# Tuning a minibinder against a RelE/ParE family toxin

The target is a type II toxin-antitoxin system toxin of the RelE/ParE family from Sphingobacteriaceae, possibly just one domain of it. Its site combines an N-terminal strand with helices bearing hydrophobic side chains and several lysines.

Target sequence: MEIIWTLTAKNTFKNNIKYLLKEWSKKEVDNFINEVYKKLETLSEYPLIGTLDEDLKCRKFVIVKQITLLYNFEGNNLYLLNFWNNYQKPLKKTTLESYSNSFLISSITS

Starting minibinder, 63 residues: ENFFFDISDDVLVILYRGDDKITVKIIFIGPGHRPSVTEVEAKSVEEALEFVKKFLEKKKKEQ

Predicted complex (target, then binder):
């Protein structure tokens, strides 16, 4: 199947990586990325394996204990909708880390 | 000590600082594909940022 990333899926994927590194460790980050890689291959072959949520009208597939993928599919397209944080909503930004990194970004983008 | 660069919708960069080296991890969420990871080691922050810059220039040309 062809994998289609929605903007929300891209943003939540990145925000969960930031969450995992901040609140867990590099090991959990690496494991999450590897599990996404493997489980998207599984979903491309078996798109019905995720649990149907009738209220959300999407399917759910646990990637790691902290993060569940919300997805749908139609024809040959697998639509990634959201990487949901099972413990809490991902933080949109951490101001302290942003200040450290924003020095470099500001010198490039402004 | 680690740094994140949320460069675009498609690209997240992480720098992991070690004792003698910096590990650069570039996570690319390209259209139609599973996430891809490029990982390299640099001896300085300046070298690491130059690698990131070259990677981004390459991806722009591929679009």
């Amino acid at each position: 199947m062809e994998i289609i990333w929605t903007l929300t899926a891209k943003n939540t994927f990145k925000n969960n990586i930031k969450y995992l590194l901040k609140e867990w460790s590099k090991k959990e980050v690496d494991n999450f990325i590897n599990e996404v890689y493997k489980k998207l291959e599984t979903l491309s072959e078996y798109p019905l394996i995720g649990t149907l949520d009738e209220d959300l009208k999407c399917r759910k597939f646990v990637i790691v204990k902290q993060i569940t993928l919300l997805y749908n599919f139609e024809g040959n397209n697998l639509y990634l909708l959201n990487f949901w944080n099972n413990y809490q909503k991902p933080l949109k930004k951490t101001t302290l880390e942003s200040y450290s990194n924003s020095f470099l970004i500001s010198s490039i983008t402004s | 000590e680690n740094f994140f660069f949320d460069i675009s919708d498609d690209v997240l960069v992480i720098l992991y600082r070690g004792d003698d080296k910096i590990t650069v991890k570039i996570i690319f969420i390209g259209p139609g594909h599973r996430p891809s990871v490029t990982e390299v080691e640099a001896k300085s922050v300046e070298e690491a940022l130059e690698f990131v810059k070259k990677f981004l220039e390459k991806k722009k040309k591929e679009q």

All structures and binding changes here are computational predictions, not measurements. Mutations always refer to the binder, and each variant is built on and compared with the current lead, initially the starting design.

## The loops and the fourth strand

Asp10→Thr + Ile29→Glu + Arg34→His is predicted to be strongly unfavorable for binding. In the lead, Asp10 and Arg34 form salt bridges with target Lys10 and Glu41, and Ile29 packs against target Trp5, Lys10 and Phe13. The variant has no reliable pose. A carboxylate beside those aromatic rings may be costly, but so may losing the bridges.

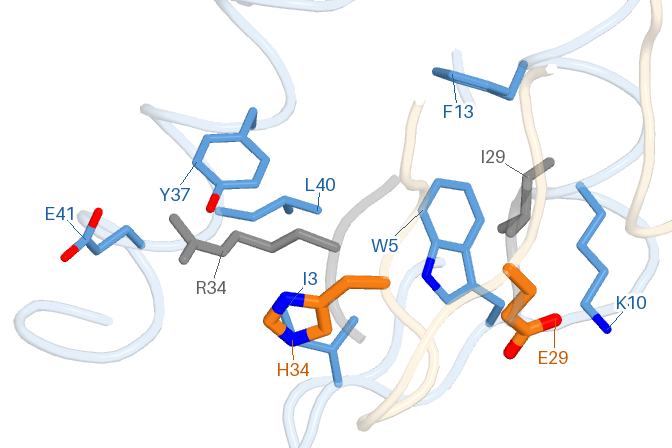
Arg34→His and Ile29→Glu overlaid on the lead's pose near target Trp5, Phe13 and Glu41, with old side chains gray, new ones orange and target residues blue. Throughout, dashed lines are the polar contacts of just the one model drawn; the text goes by what most predictions agree on, which may be fewer bonds.

Modelling places Phe5→Gln + Asp10→Tyr + Gly32→Leu far below the current lead. Previously, Phe5 touched target Leu104, Asp10 paired with target Lys10, and Gly32 made a backbone hydrogen bond with target Ile3. No dependable pose emerges, so the cause stays open.

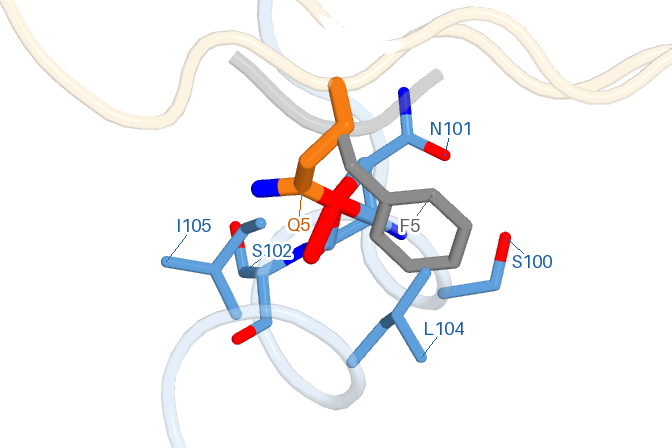
Phe5→Gln near target Leu104 and Ile105.

For Pro35→Leu, the predicted effect on binding is favorable, and it becomes the lead. This fourth-strand residue keeps target Trp5 and Phe13, trades target Val36 for Tyr37, and gains a backbone hydrogen bond to that tyrosine. Leucine probably suits the aromatic patch and, unlike proline, offers a backbone NH. The pose also shifts, bringing binder His33 against target Ile3 and Ile4.

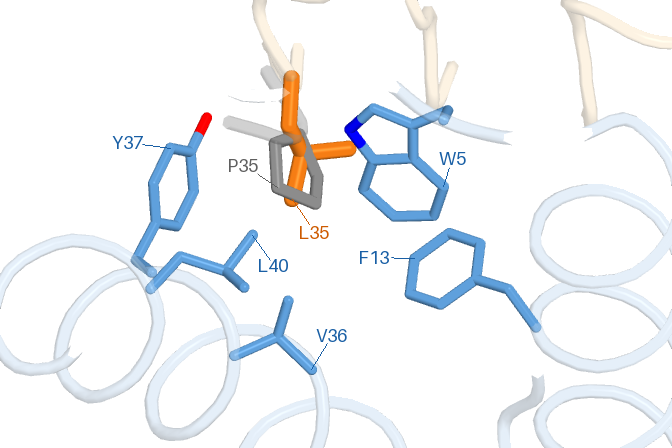
Pro35→Leu beside target Trp5, Phe13 and Tyr37.

I'd call Ser8→Trp + Tyr16→Phe a heavy loser for predicted binding. Position 8 keeps its backbone hydrogen bond to target Lys14, and position 16 still packs on target Leu21 and Lys26. The pose moves and binder Phe4 leaves target Ile17, but the contacts hardly explain so large a drop.

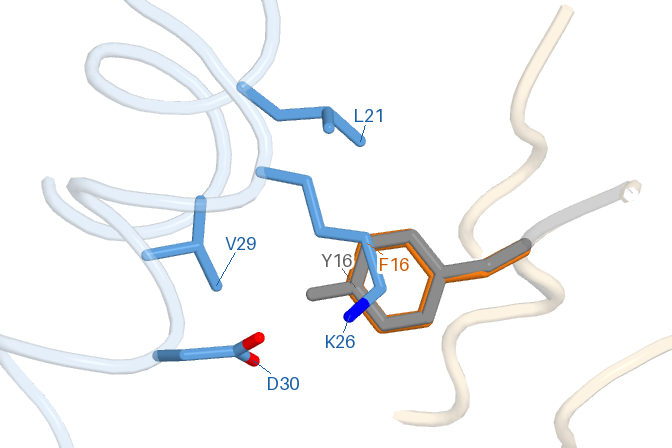
Tyr16→Phe near target Leu21 and Lys26, with the old binder overlaid on the new pose.

With Asp10→Trp + Ile29→Val + His33→Thr, the binder is expected to underperform the lead badly. These positions held the salt bridge to target Lys10, packing on target Trp5, and contacts along the target's strand. The variant cannot be placed with confidence, and no mutation can be singled out.

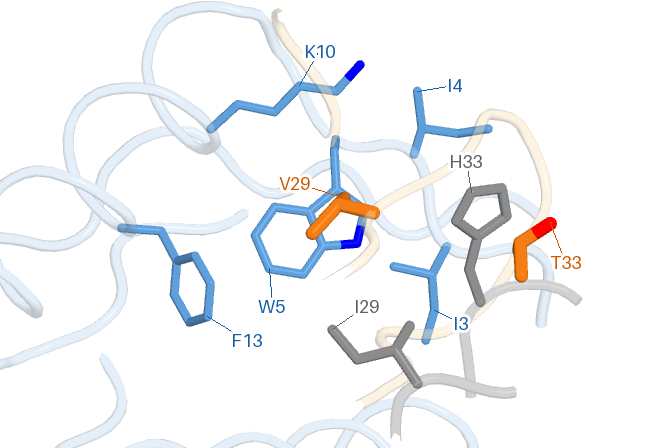
His33→Thr and Ile29→Val near target Ile3, Ile4 and Trp5.

## Across the target's helices

Leu12→Met is predicted to be neutral for binding, so Leu12 stays. This second-strand position retains target Lys14 and Ile17 and now reaches target Phe13. One flexible hydrophobic side chain apparently substitutes for another, and the added contact brings no evident benefit.

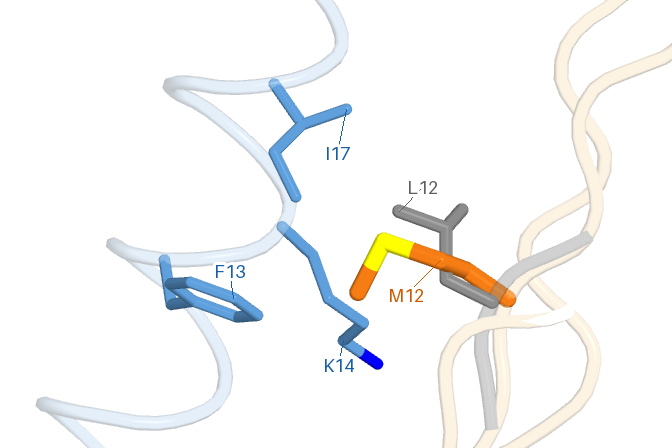
Leu12→Met beside target Phe13, Lys14 and Ile17.

Modelling ranks Leu12→Ala + Lys25→Arg above the lead, and both mutations carry forward. Ala12 keeps target Lys14 but releases target Ile17, which binder Ile27 now contacts instead of target Ile33. On the third strand, Arg25 preserves the salt bridge to target Asp30, despite approaching the positive target Lys26. Alanine may let its neighbors settle, or arginine may pair better with the carboxylate.

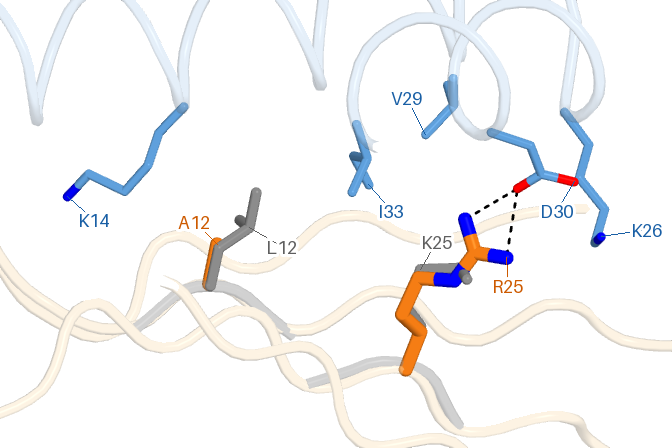
Lys25→Arg and Leu12→Ala near target Asp30, Lys26 and Lys14, with the old binder overlaid on the new pose.

The computed effect of Asp10→Asn + Gly32→Asn + Val37→Ile is favorable, making this the new lead. Asn10 replaces the salt bridge to target Lys10 with a hydrogen bond, so that charge pair appears dispensable. Gly32 only grazed target Ile3, and Asn32 has no stable contact. Binder Ile37 exchanges a backbone hydrogen bond to target Tyr37 for packing on target Ile33 and Tyr37. Better hydrophobic coverage is a plausible, though not isolated, cause.

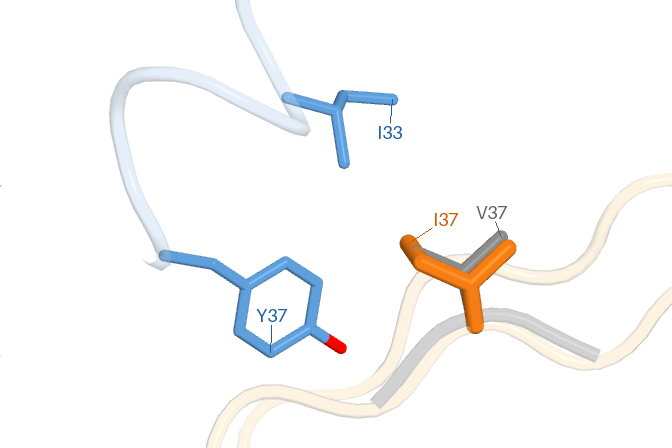
Val37→Ile beside target Ile33 and Tyr37.

I'd count Asn2→Pro + Asp6→Glu + Asn10→His as a loser for predicted binding. On the first strand, Pro2 still touches target Leu21 and Glu6 still forms the salt bridge to target Lys14. His10, however, loses the hydrogen bond and merely brushes target Lys10 and Lys14, which may contribute to the decline.

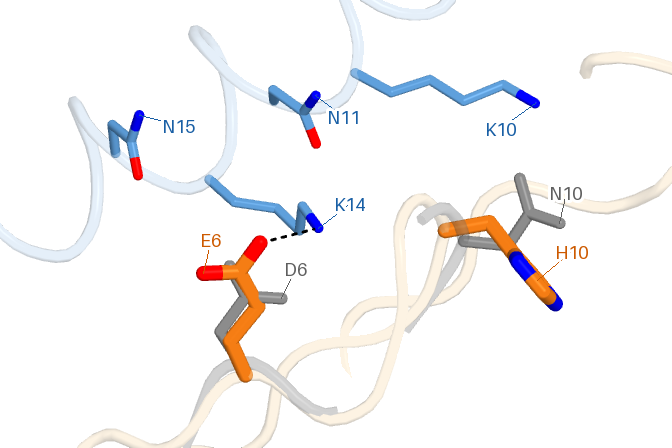
Asp6→Glu and Asn10→His near target Lys10 and Lys14.

Carrying Ala12→Leu + Ile14→Val, the binder is predicted to underperform the lead. Leu12 regains target Ile17, while binder Phe4 loses both that residue and target Lys14. Position 14, already marginal, now skims only target Leu21. Restoring one contact may displace more useful ones.

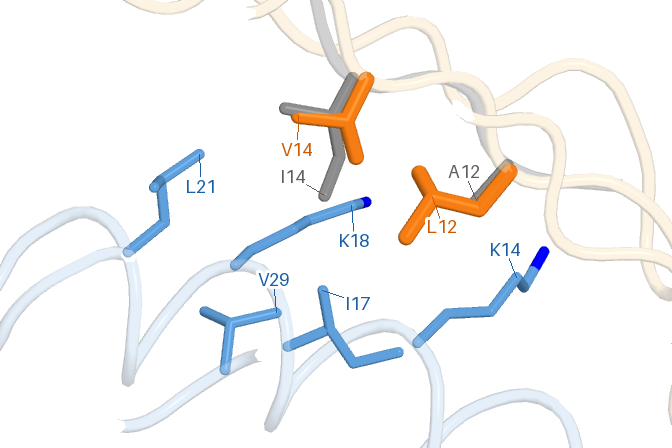
Ala12→Leu and Ile14→Val near target Lys14, Ile17 and Leu21.

## The edges of the interface

Tyr16→Asp + Ile29→Val + His33→Glu is computed to be very unfavorable for binding. Asp16 gives up the tyrosine's packing on target Leu21 and Lys26. Val29 keeps target Trp5 but loses target Lys10. Glu33 loses target Ile3 and one mode of hydrogen bonding to target Trp5. Thinner packing across the site probably adds up.

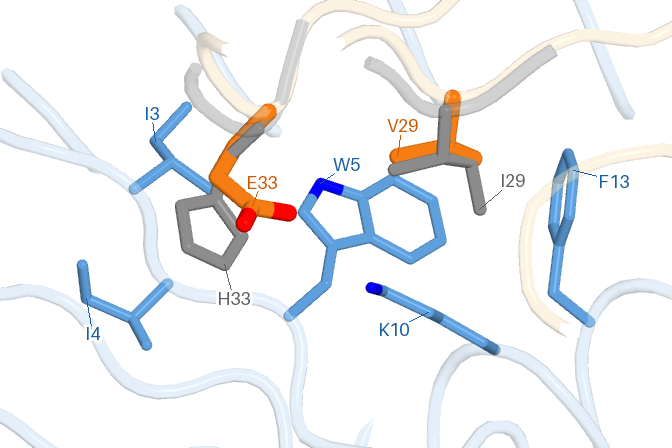
His33→Glu and Ile29→Val near target Ile3, Trp5 and Lys10.

Modelling puts Phe4→Trp + Asp6→Ala + Ile37→Val far below the lead. Trp4 abandons the phenylalanine's contacts with target Lys14, Ile17 and Lys18, and Ala6 cannot form the salt bridge to target Lys14. Val37 reverts from packing to a backbone hydrogen bond with target Tyr37. In the shifted pose, binder Phe3 and Phe5 reach target Leu21, apparently without compensating.

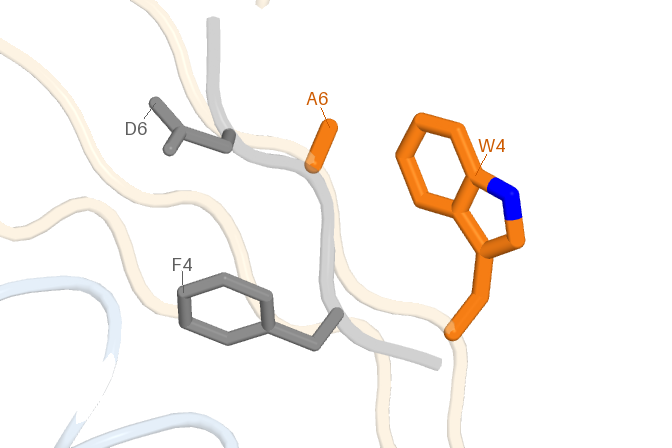
Phe4→Trp and Asp6→Ala, with the old binder overlaid on the new pose and no target residue close enough to draw.

For Asp19→Glu, the predicted effect is neutral, and the lead stands. Neither side chain makes lasting contact with the target from this loop, so a change that preserves charge presumably matters little.

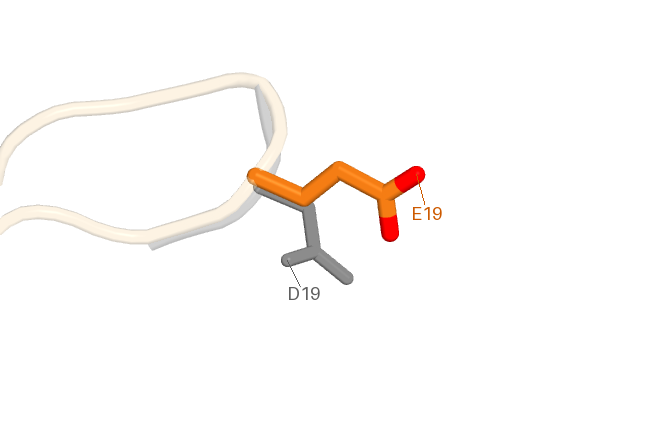
Asp19→Glu, with no target residue close enough to draw.

## The middle strands and their neighbors

I'd call Ala12→Glu a major loser for predicted binding. Ala12 packs against target Lys14, whereas the glutamate variant has no trustworthy pose. A nearby lysine might seem to invite an acid, but leucine and methionine here also touch target Ile17. The position probably faces a nonpolar surface, where burying a charge is expensive.

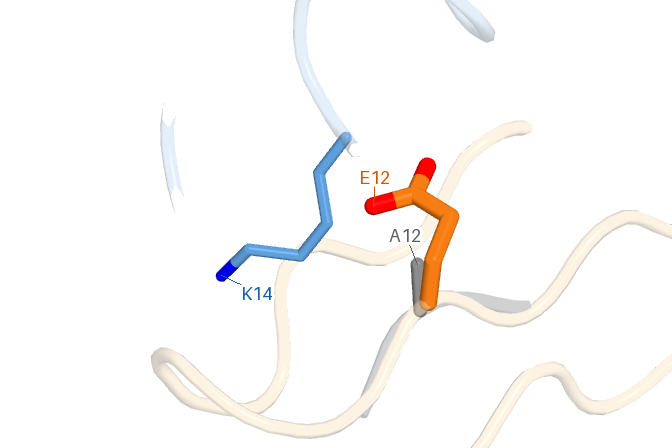
Ala12→Glu beside target Lys14, overlaid on the lead's pose.

With Phe3→Lys + His33→Gly, the binder is expected to fall short of the lead. Position 3 goes from no stable contact to grazing target Leu21. Gly33 retains the backbone hydrogen bond to target Trp5, but loses histidine's additional hydrogen bonding and its packing on target Ile3, Ile4 and Trp5.

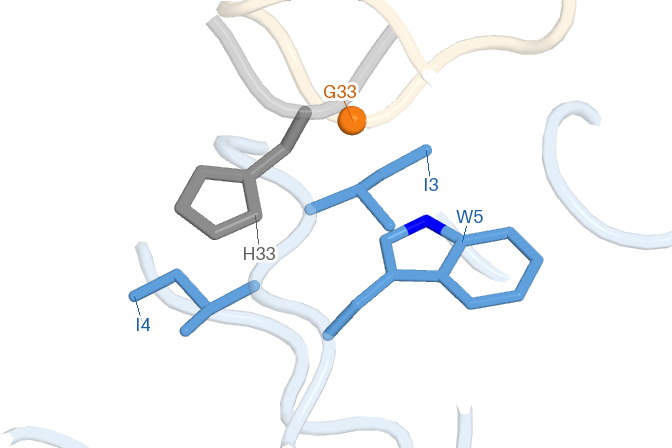
His33→Gly beside target Ile3, Ile4 and Trp5.

Val24→Ala + His33→Gly is predicted to be unfavorable for binding. Position 24 stays clear of the target before and after, and Gly33 again keeps only its backbone hydrogen bond. Two declines sharing this mutation suggest that the histidine side chain matters, although neither isolates it.

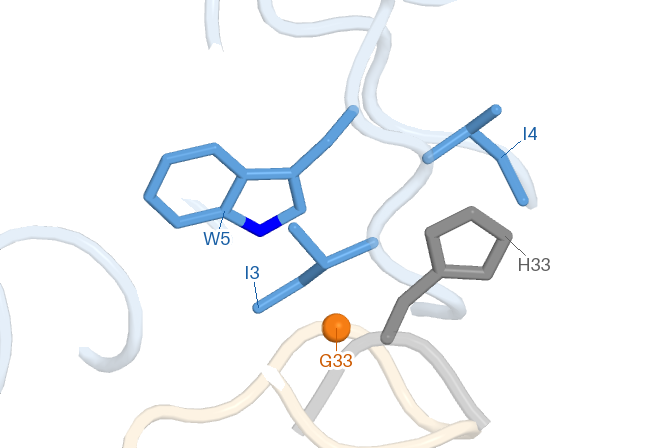
His33→Gly, as paired with Val24→Ala, near target Ile3, Ile4 and Trp5.

Modelling ranks Ala12→Leu + Gly30→Glu far below the lead. Leu12 again reaches target Ile17 as binder Phe4 loses target Lys14 and Ile17. Position 30 makes no steady target contact either way, so contacts leave the size of the drop unexplained. Replacing glycine might strain the binder's third strand.

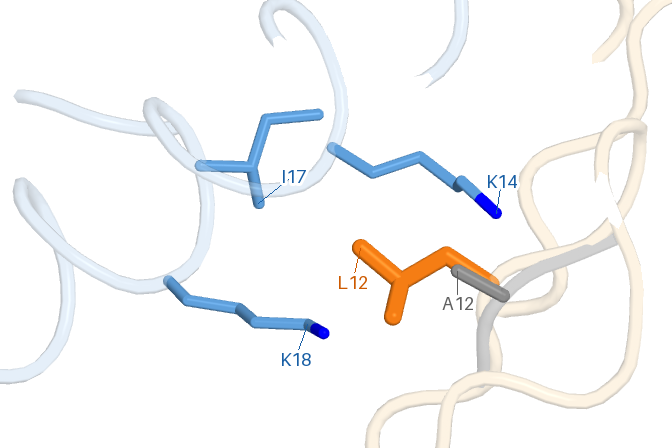
Ala12→Leu near target Lys14, Ile17 and Lys18, with the old binder overlaid on the new pose.

## What this target wants

The best design carries Asp10→Asn + Leu12→Ala + Lys25→Arg + Gly32→Asn + Pro35→Leu + Val37→Ile. It is predicted to bind far better than the start, with a confidently modelled interface.

Final sequence: ENFFFDISDNVAVILYRGDDKITVRIIFIGPNHRLSITEVEAKSVEEALEFVKKFLEKKKKEQ

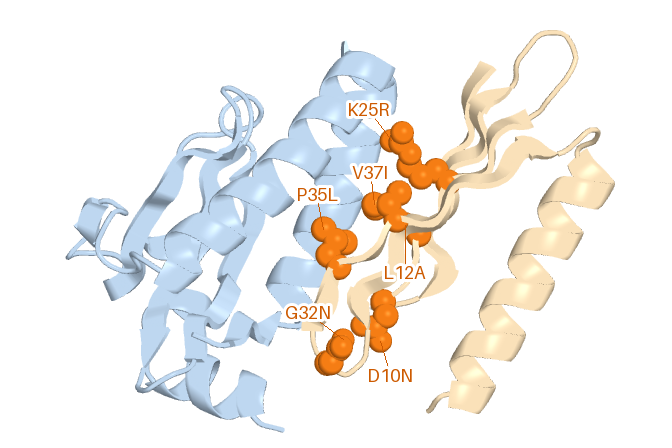
The final complex, with the target pale blue, the binder pale orange and side chains that differ from the start as orange spheres.

The predictions favor aliphatic side chains at binder positions 27, 29, 35 and 37, covering target Trp5, Phe13, Ile17, Ile33 and Tyr37. Leu35 has the clearest support, since it helps on its own. Binder His33 lines the target's strand, while binder Phe4 and Tyr16 lie against target lysines and hydrophobic residues.

Among polar contacts, the favored design has an acid at position 6 for target Lys14, asparagine at 10 for target Lys10, and arginine at 25 for target Asp30. Position 12 appears to need a nonpolar residue, with alanine preferred in this setting.

The predictions argue most directly against glutamate at 12. With less certainty, because the mutations come in groups, they also disfavor glycine at 33, shortening Ile29, aromatic residues at 10, and acids at 16, 29 or 33.